# Reading a minibinder interface, swap by swap

The starting design is a 76-residue minibinder that lays two helices against a sporulation protein from Planococcaceae. The target sequence may represent just one domain of that protein.

Target: MNKVKYKKAYCIKMEGTHIWKLSLMVFAVVLLSGCTGNGFRIDNNSSEDHLKAEEVLINDKRLTSAVTVFHKKDLITVVTLKTFSRFKKEKIENEISDKLENIYPELDVTVSADSKLWMEMNKLIDMDDKKGHEKKIGKLKSLIKEET

Starting design: SEKEQLKNILLQDFIKESAAIIIIAIIIIDDIIKENLKKGNPEKAIKESKKVLEITIKILKLNKKLYLDELKRIDN

Predicted complex (target, then binder):
């Protein structure tokens, strides 16, 4: 009688401990994984295959979004970073730049993690005026070069 | 608007990171308390739990600072 009572109490304690911890750990992992792909945009005005760039950017867990433009010989990518990745901004910019340069050796690759430039890139892609595109692309490249 | 889109991205990331930090801290502190009480050392349970809590608060403050700094930057 008493042995069975203590055994049940011990089993309940063990189950409660493992179940709530497992549930919280799964929830924390889901929160930290955070990669939905909803913030990825690409505007390809080149002969290059943009799917290779897409794979690099989507698989980078440090990013919250990315906007990419292929225009002639230019590849411009602007990303937004997860909160704790922001103080590694220069390192991440360089790493993504190196990966994209290896994939597209004939392109002039420009990478920035600047949130204001992210907004300007989205405005550029939404423009209907193709003549304005080339001027704005040149402006964005110059701005990124100055900030890095 | 692009600014509202970006603010939503920043807010979602801030909420997710904050919740994850708190959850991880709770799990660690629970393990510390259980292990040290099992060994009959409640003083060590308190001391080690306080250290984890102090680190957790510093990380949460940093998460908030980074979020607010970025939010200010996009509002300018």
């Amino acid at each position: 009688m008493n042995k069975v009572k203590y055994k049940k109490a011990y089993c309940i304690k063990m189950e409660g401990t493992h179940i709530w911890k497992l549930s919280l750990m799964v929830f924390a992992v889901v929160l930290l994984s955070g990669c939905t792909g909803n913030g990825f945009r690409i505007d390809n005005n080149s002969s290059e295959d943009h799917l290779k760039a897409e794979e690099v950017l989507i698989n980078d867990k440090r990013l919250t979004s990315a906007v990419t433009v292929f225009h002639k010989k230019d590849l411009i990518t602007v990303v937004t970073l997860k909160t704790f990745s922001r103080f590694k901004k220069e390192k991440i910019e360089n790493e993504i730049s190196d990966k994209l340069e290896n994939i597209y050796p004939e392109l002039d690759v420009t990478v920035s993690a600047d949130s204001k430039l992210w907004m300007e890139m989205n405005k550029l892609i939404d423009m209907d005026d193709k003549k304005g595109h080339e001027k704005k692309i040149g402006k964005l490249k110059s701005l990124i070069k100055e900030e890095t | 608007s692009e600014k509202e889109q970006l603010k939503n991205i920043l807010l979602q990331d801030f909420i997710k990171e904050s919740a994850a930090i708190i959850i991880i801290a709770i799990i660690i502190i629970d393990d510390i308390i259980k292990e040290n009480l099992k060994k009959g050392n409640p003083e060590k349970a308190i001391k080690e739990s306080k250290k984890v809590l102090e680190i957790t608060i510093k990380i949460l403050k940093l998460n908030k600072k980074l979020y607010l700094d970025e939010l200010k930057r996009i509002d300018n």

Near the start of binder helix 1, Leu6 rests against target Ser115, Trp118 and Met119. Farther along, the helix crosses a nonpolar stretch of the target and offers two aspartates to target Lys21. Helix 2 gathers around target Phe84, then reaches Arg86, Asp114 and Ser115.

All structures and binding effects described here come from computation, and none is an experimental observation. Each variant is compared with the parent, the best design up to that point. Swaps are always in the binder.

## The two contact helices

What happens if Lys16 goes to Arg and Glu70 to Asp?

Prediction: Binding is computed to be much weaker, and the variant cannot be placed reliably. In the parent, Lys16 leans on target Leu31, while Glu70 touches target Arg86 and hydrogen-bonds to Ser115. Both swaps preserve charge, so reach or shape may matter.

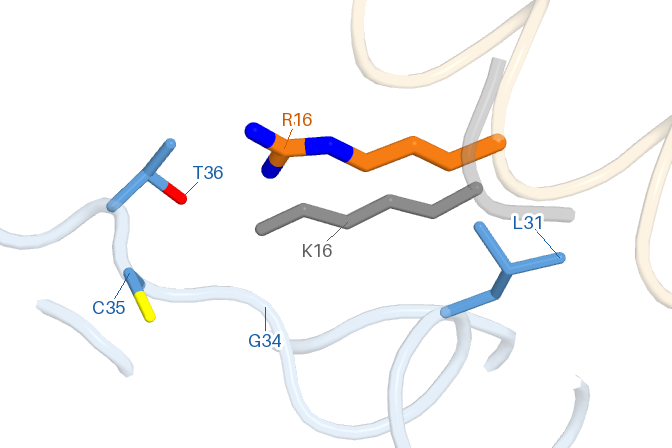
Lys16 to Arg near target Leu31 and Thr36, with the old side chain gray, the new one orange and target residues blue. These views use one predicted model apiece and draw its polar contacts as dashes; the text follows the consensus of the predictions, so the two can differ.

How does Ile27 to Trp fare with Glu70 to Lys?

Prediction: The calculation strongly disfavors the pair and finds no dependable pose. Tryptophan may be awkward where Ile27 meets target Met25, and lysine may be repelled by target Arg86.

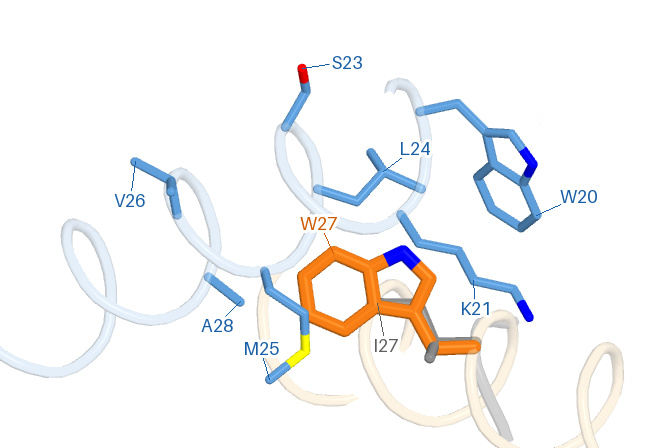
Ile27 to Trp, overlaid on the parent's pose near target Lys21, Leu24 and Met25.

What about Leu6 to Asn with Ile59 to Val?

Prediction: Predicted affinity decreases sharply, leaving the binding geometry uncertain. Polar asparagine probably replaces leucine poorly against target Trp118 and Met119, while valine offers target Phe84 one carbon fewer.

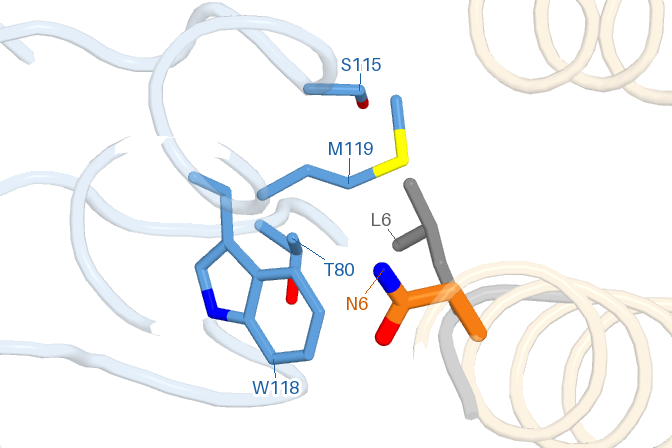
Leu6 to Asn, overlaid on the parent's pose beside target Ser115, Trp118 and Met119.

What follows from Leu6 to Phe and Glu17 to Asp?

Prediction: Predicted binding is weaker. Phe6 keeps leucine's partners and adds target Thr80, but the shorter Asp17 only grazes target Phe84, against which glutamate packs. Binder Glu70 also loses its hydrogen bond to target Ser115.

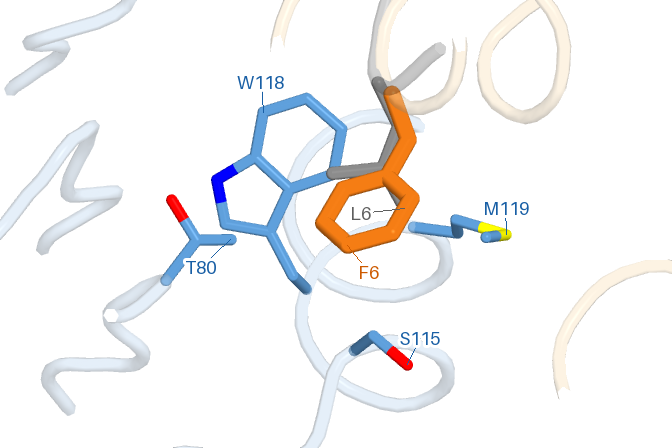
Leu6 to Phe among target Thr80, Ser115, Trp118 and Met119.

And if Leu6 to Phe comes with Glu2 to Arg?

Prediction: Predicted binding is greatly reduced, with no trustworthy pose. Glu2 lies near target Asp126 and touches Lys123, so reversing its charge may trade one repulsion for another. The ring at position 6 could also contribute.

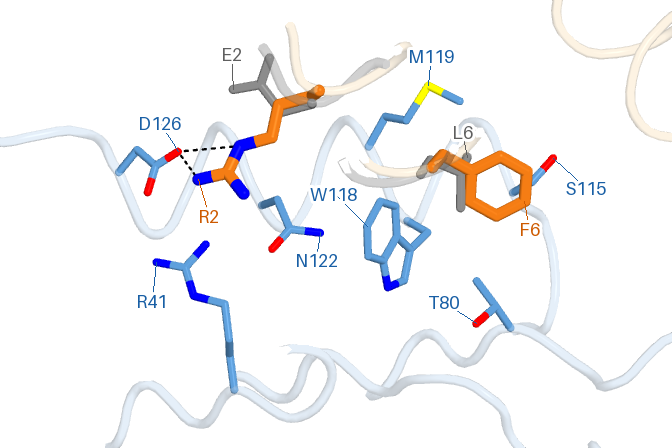
Glu2 to Arg and Leu6 to Phe near target Trp118, Met119, Asn122 and Asp126.

What do Glu2 to Pro and Arg73 to Tyr do?

Prediction: Predicted binding is stronger, and this variant becomes the parent. Pro2 rests on target Met119 and Asn122 and removes a negative charge near Asp126; proline is generally tolerated in a helix's first turn. Tyr73 replaces a salt bridge to target Asp114 with a hydrogen bond and lies against Asp114 and Lys116. Either swap could supply the gain.

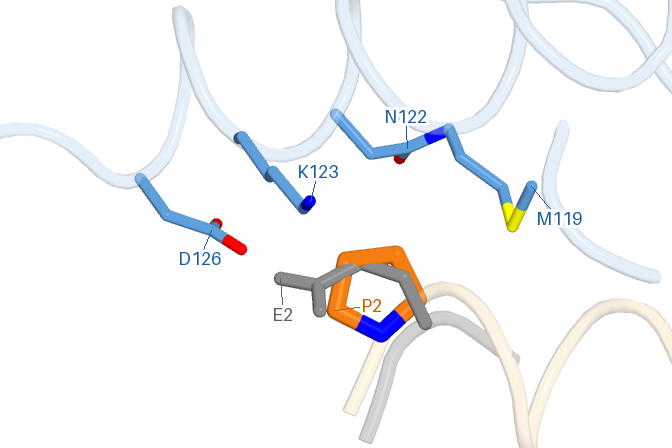
Glu2 to Pro beside target Met119, Asn122, Lys123 and Asp126.

## Around target Thr80 to Arg86

Where do Leu10 to Arg and Asn63 to Leu lead?

Prediction: Predicted affinity increases, and both swaps join the parent. Leu10 hardly reaches the target, whereas Arg10 touches target Thr80 and hydrogen-bonds to Ser115 and the Leu81 backbone, despite the positive Arg86 nearby. Leu63 adds target Thr83 to the existing Phe84 contact.

Neighbors adjust too: binder Asp13 shifts its hydrogen bonding from target Thr83 to Thr64, and binder Glu70 gains a salt bridge to target Arg86. New polar bonds and broader packing may both help.

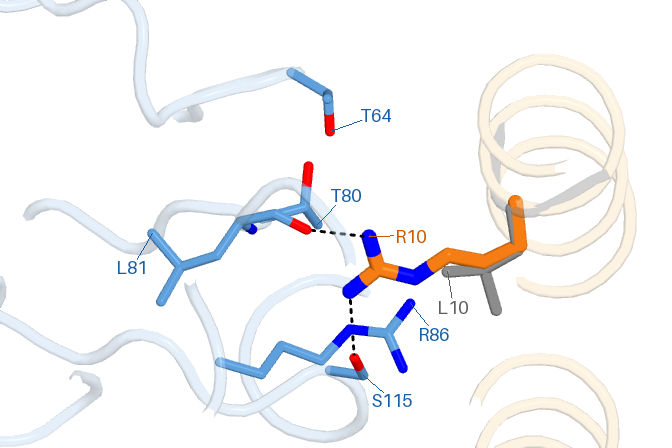
Leu10 to Arg among target Thr80, Leu81, Arg86 and Ser115.

What is the effect of Ile24 to Pro with Glu70 to Ile?

Prediction: The pair is heavily disfavored by the calculation, and no reliable complex emerges. Ile24 has no steady target partner, but proline there could disrupt helix 1. Isoleucine cannot reproduce Glu70's polar bonds to target Arg86 and Ser115.

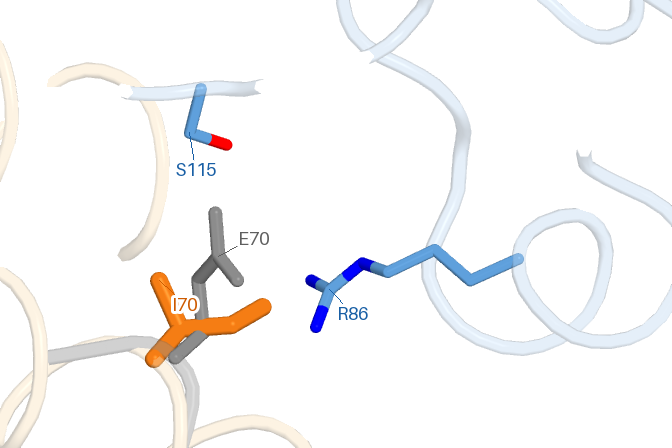
Glu70 to Ile, overlaid on the parent's pose by target Arg86 and Ser115.

## The nonpolar patches at target Met25, Phe84 and Trp118

How do Ala20 to Val and Ile27 to Met compare with the parent?

Prediction: Predicted binding is essentially unchanged, so the parent stays. Val20 meets target Leu32 as alanine does, and Met27 keeps target Met25 while exchanging Lys21 for Leu24. Binder Glu70 loses its salt bridge without an evident net cost.

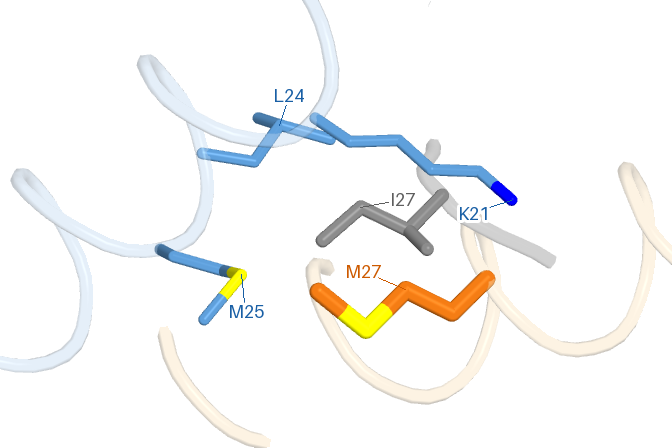
Ile27 to Met beside target Lys21, Leu24 and Met25.

What if Ile27 to Met is paired with Leu63 to Ser?

Prediction: Predicted affinity decreases. Ser63 retains target Phe84 but loses Thr83, Met27 only brushes target Met25, and the Glu70 salt bridge again disappears. Since the previous variant tolerates methionine, the small, polar serine is the likelier cause.

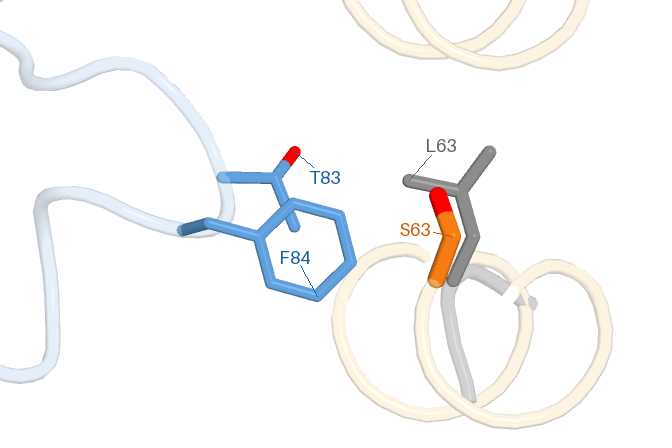
Leu63 to Ser next to target Thr83 and Phe84.

What comes of Leu6 to Met and Glu70 to Thr?

Prediction: Predicted binding is reduced. Met6 retains leucine's contacts and adds target Thr80. Thr70 hydrogen-bonds to target Arg86 but gives up glutamate's packing, salt bridge and bond to target Ser115, perhaps because it is short and uncharged.

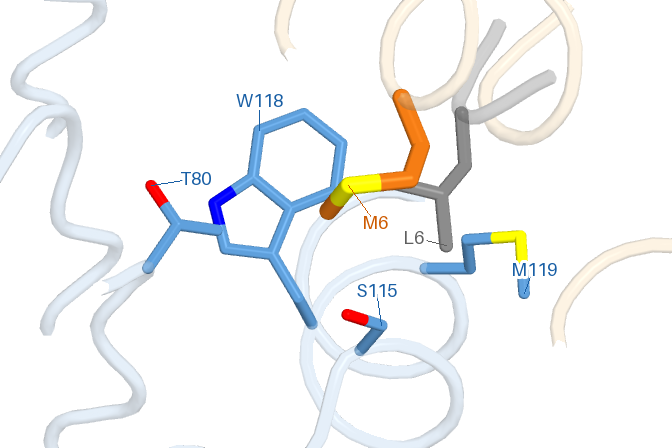
Leu6 to Met among target Thr80, Ser115, Trp118 and Met119.

How does the design respond to Leu6 to Tyr and Lys16 to Pro?

Prediction: The calculation disfavors this variant. Tyr6 gains target Thr80 but loses Met119, and binder Arg10 lets go of target Thr80 and Ser115, suggesting that the ring crowds it. Pro16 still touches target Leu31, though it may strain the helix.

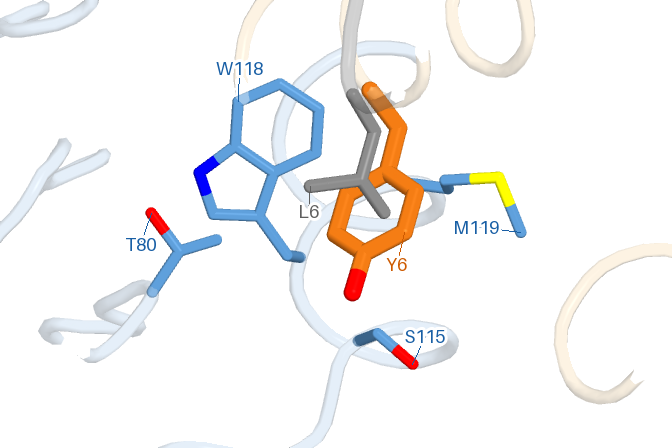
Leu6 to Tyr near target Thr80, Ser115, Trp118 and Met119.

What about Ile21 to Leu with Leu63 to Phe?

Prediction: Binding is predicted to be weaker. Position 21 loses its faint contact with target Phe84, while Phe63 keeps target Thr83 and Phe84. Binder Leu66 and Glu70 stop packing against target Phe84 and Arg86, respectively, so the larger ring may unsettle helix 2.

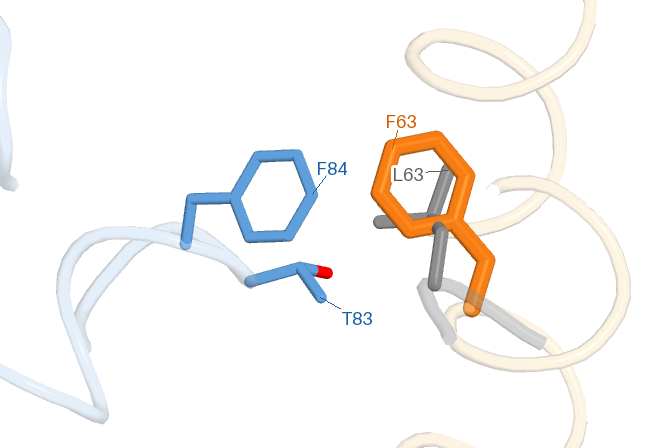
Leu63 to Phe against target Thr83 and Phe84.

## Along helix 1

What do Lys16 to Met and Asp31 to Asn bring?

Prediction: Predicted affinity stays about level, and neither swap is kept. Position 16 moves from target Leu31 to Val30, and Asn31 gives up the salt bridge to target Lys21. Binder Glu70's salt bridge also goes. New contacts, including a hydrogen bond from binder Gln12 to target Thr36, may compensate.

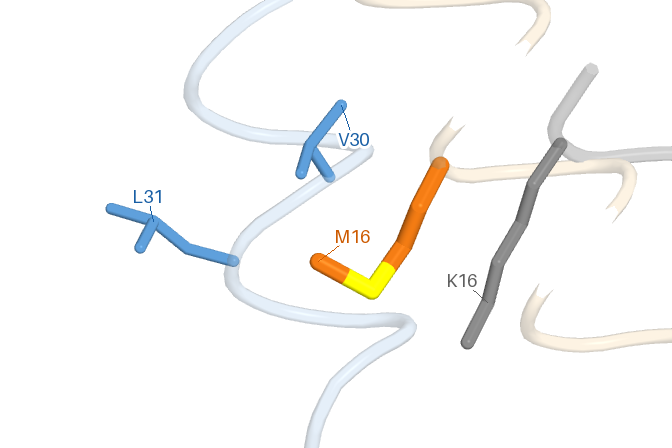
Lys16 to Met beside target Val30 and Leu31.

What happens with Ile9 to Pro and Lys16 to Asn?

Prediction: Predicted binding is far weaker, and the binder has no convincing placement. The swaps replace side chains that touch target Trp118 and Leu31. Proline also lacks the backbone hydrogen a helix needs here, making distortion a plausible cause.

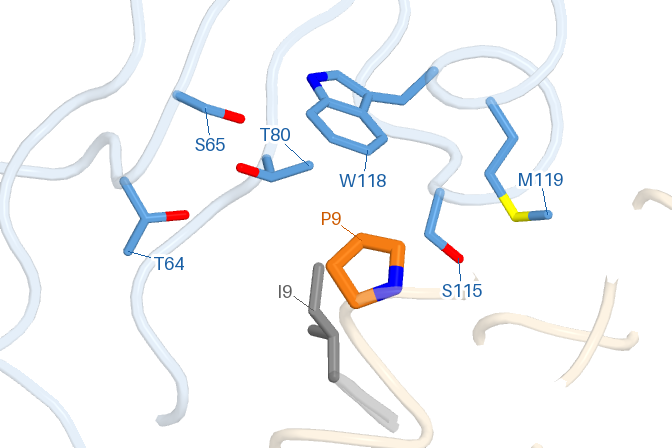
Ile9 to Pro near target Thr64, Thr80 and Trp118.

How do Leu6 to Ala and Glu17 to Arg fare?

Prediction: Predicted affinity decreases steeply, with no reliable pose to inspect. Alanine probably leaves a gap beside target Trp118 and Met119. Arginine may disrupt the hydrogen bonds that Glu17 makes in this parent to the side chain and backbone of target Thr83.

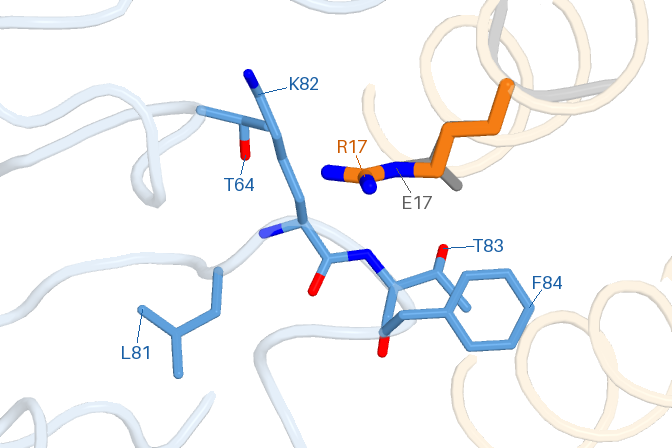
Glu17 to Arg, overlaid on the parent's pose near target Lys82, Thr83 and Phe84.

## Helix 2 beside target Ser115 and Lys116

What results from Leu6 to Val and Ile74 to Met?

Prediction: Predicted binding is greatly reduced. Val6 keeps target Trp118 and Met119 but loses Ser115, which Met74 now touches alongside Met119. Binder Tyr73 also loses target Ser115, and binder Glu70 its salt bridge. These modest shifts do not fully explain so large a drop.

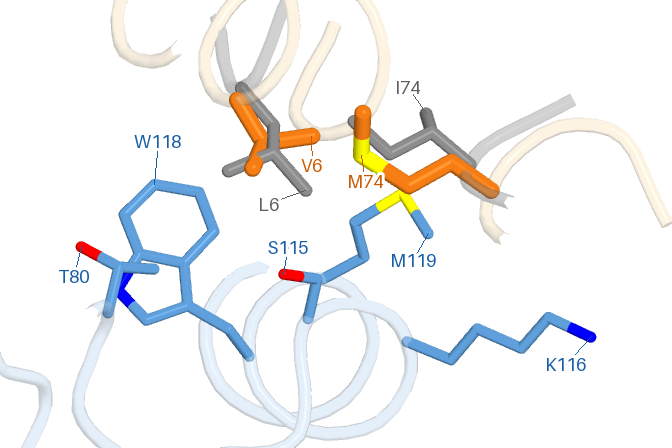
Leu6 to Val and Ile74 to Met around target Ser115, Trp118 and Met119.

What if Ile9 goes to Ala and Glu70 to Arg?

Prediction: The calculation strongly disfavors the combination and cannot settle on a pose. Alanine offers target Trp118 less surface than isoleucine, and arginine would put a positive charge where glutamate pairs with target Arg86. Both may contribute.

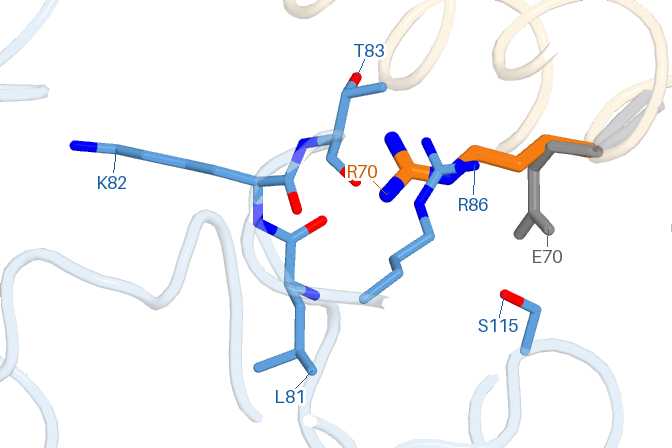
Glu70 to Arg, overlaid on the parent's pose near target Thr83, Arg86 and Ser115.

Where do Ile27 to Tyr and Asn76 to Ser leave the design?

Prediction: Predicted binding is about the same, and the parent is retained. Tyr27 only skims target Lys21 and Met25, against which isoleucine packs, and the Glu70 salt bridge is lost. Ser76, in the binder's tail, turns a marginal contact with target Lys116 into hydrogen bonds, possibly balancing the losses.

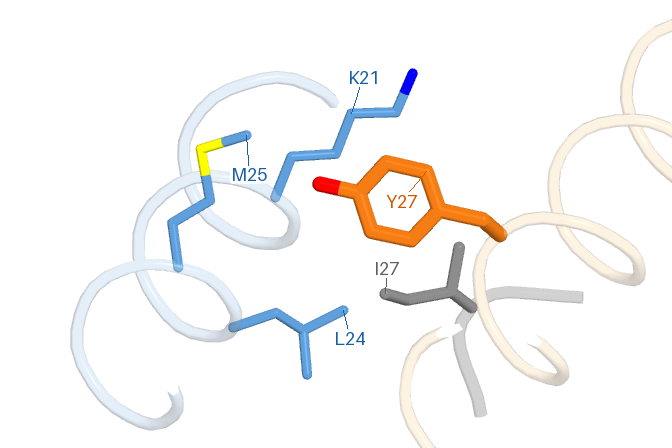
Ile27 to Tyr near target Lys21, Leu24 and Met25.

## The whole interface

The best design overall carries Glu2 to Pro, Leu10 to Arg, Asn63 to Leu and Arg73 to Tyr. Its predicted binding is much stronger than the starting design's, and its interface is modelled with confidence.

Final design: SPKEQLKNIRLQDFIKESAAIIIIAIIIIDDIIKENLKKGNPEKAIKESKKVLEITIKILKLLKKLYLDELKYIDN

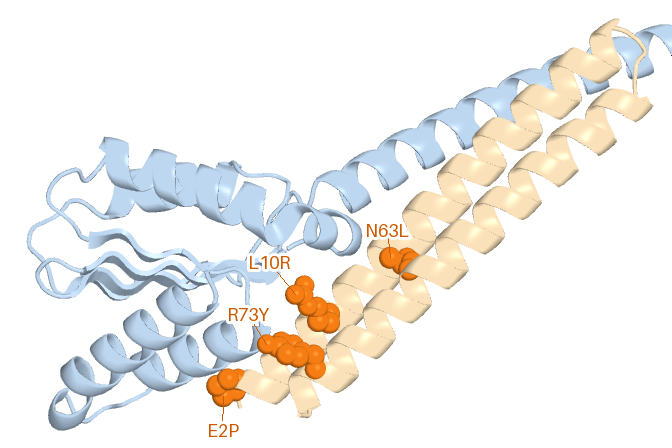
The final complex, with the target pale blue, the binder pale orange and side chains that differ from the start as orange spheres.

What does this target want from a binder? Because every variant carries two swaps, preferences at single positions remain inferences.

On helix 1, the predictions favor leucine at position 6 against target Ser115, Trp118 and Met119, supported by nonpolar Ile9. Every variant replacing Leu6 is disfavored, whether the newcomer is smaller, polar, flexible or aromatic. The favored design also has uncharged Pro2 beside target Met119, a long hydrogen-bond donor in Arg10, and acidic Asp13 and Glu17 bonding to target Thr64 and Thr83.

On helix 2, the predictions favor aliphatic side chains at positions 59, 62, 63 and 66 around target Phe84, with leucine at 63 rather than serine or phenylalanine. Tyr73 supplies both packing and a hydrogen bond at target Asp114. Glutamate is preferred at 70, perhaps for its reach to both target Arg86 and Ser115, since the salt bridge itself can disappear with little predicted change.

Positions 20, 27, 31 and 76 appear more forgiving, as does 16 with methionine. The predictions argue against replacing Leu6 or Glu70, and against placing proline within helix 1 beyond its first turn.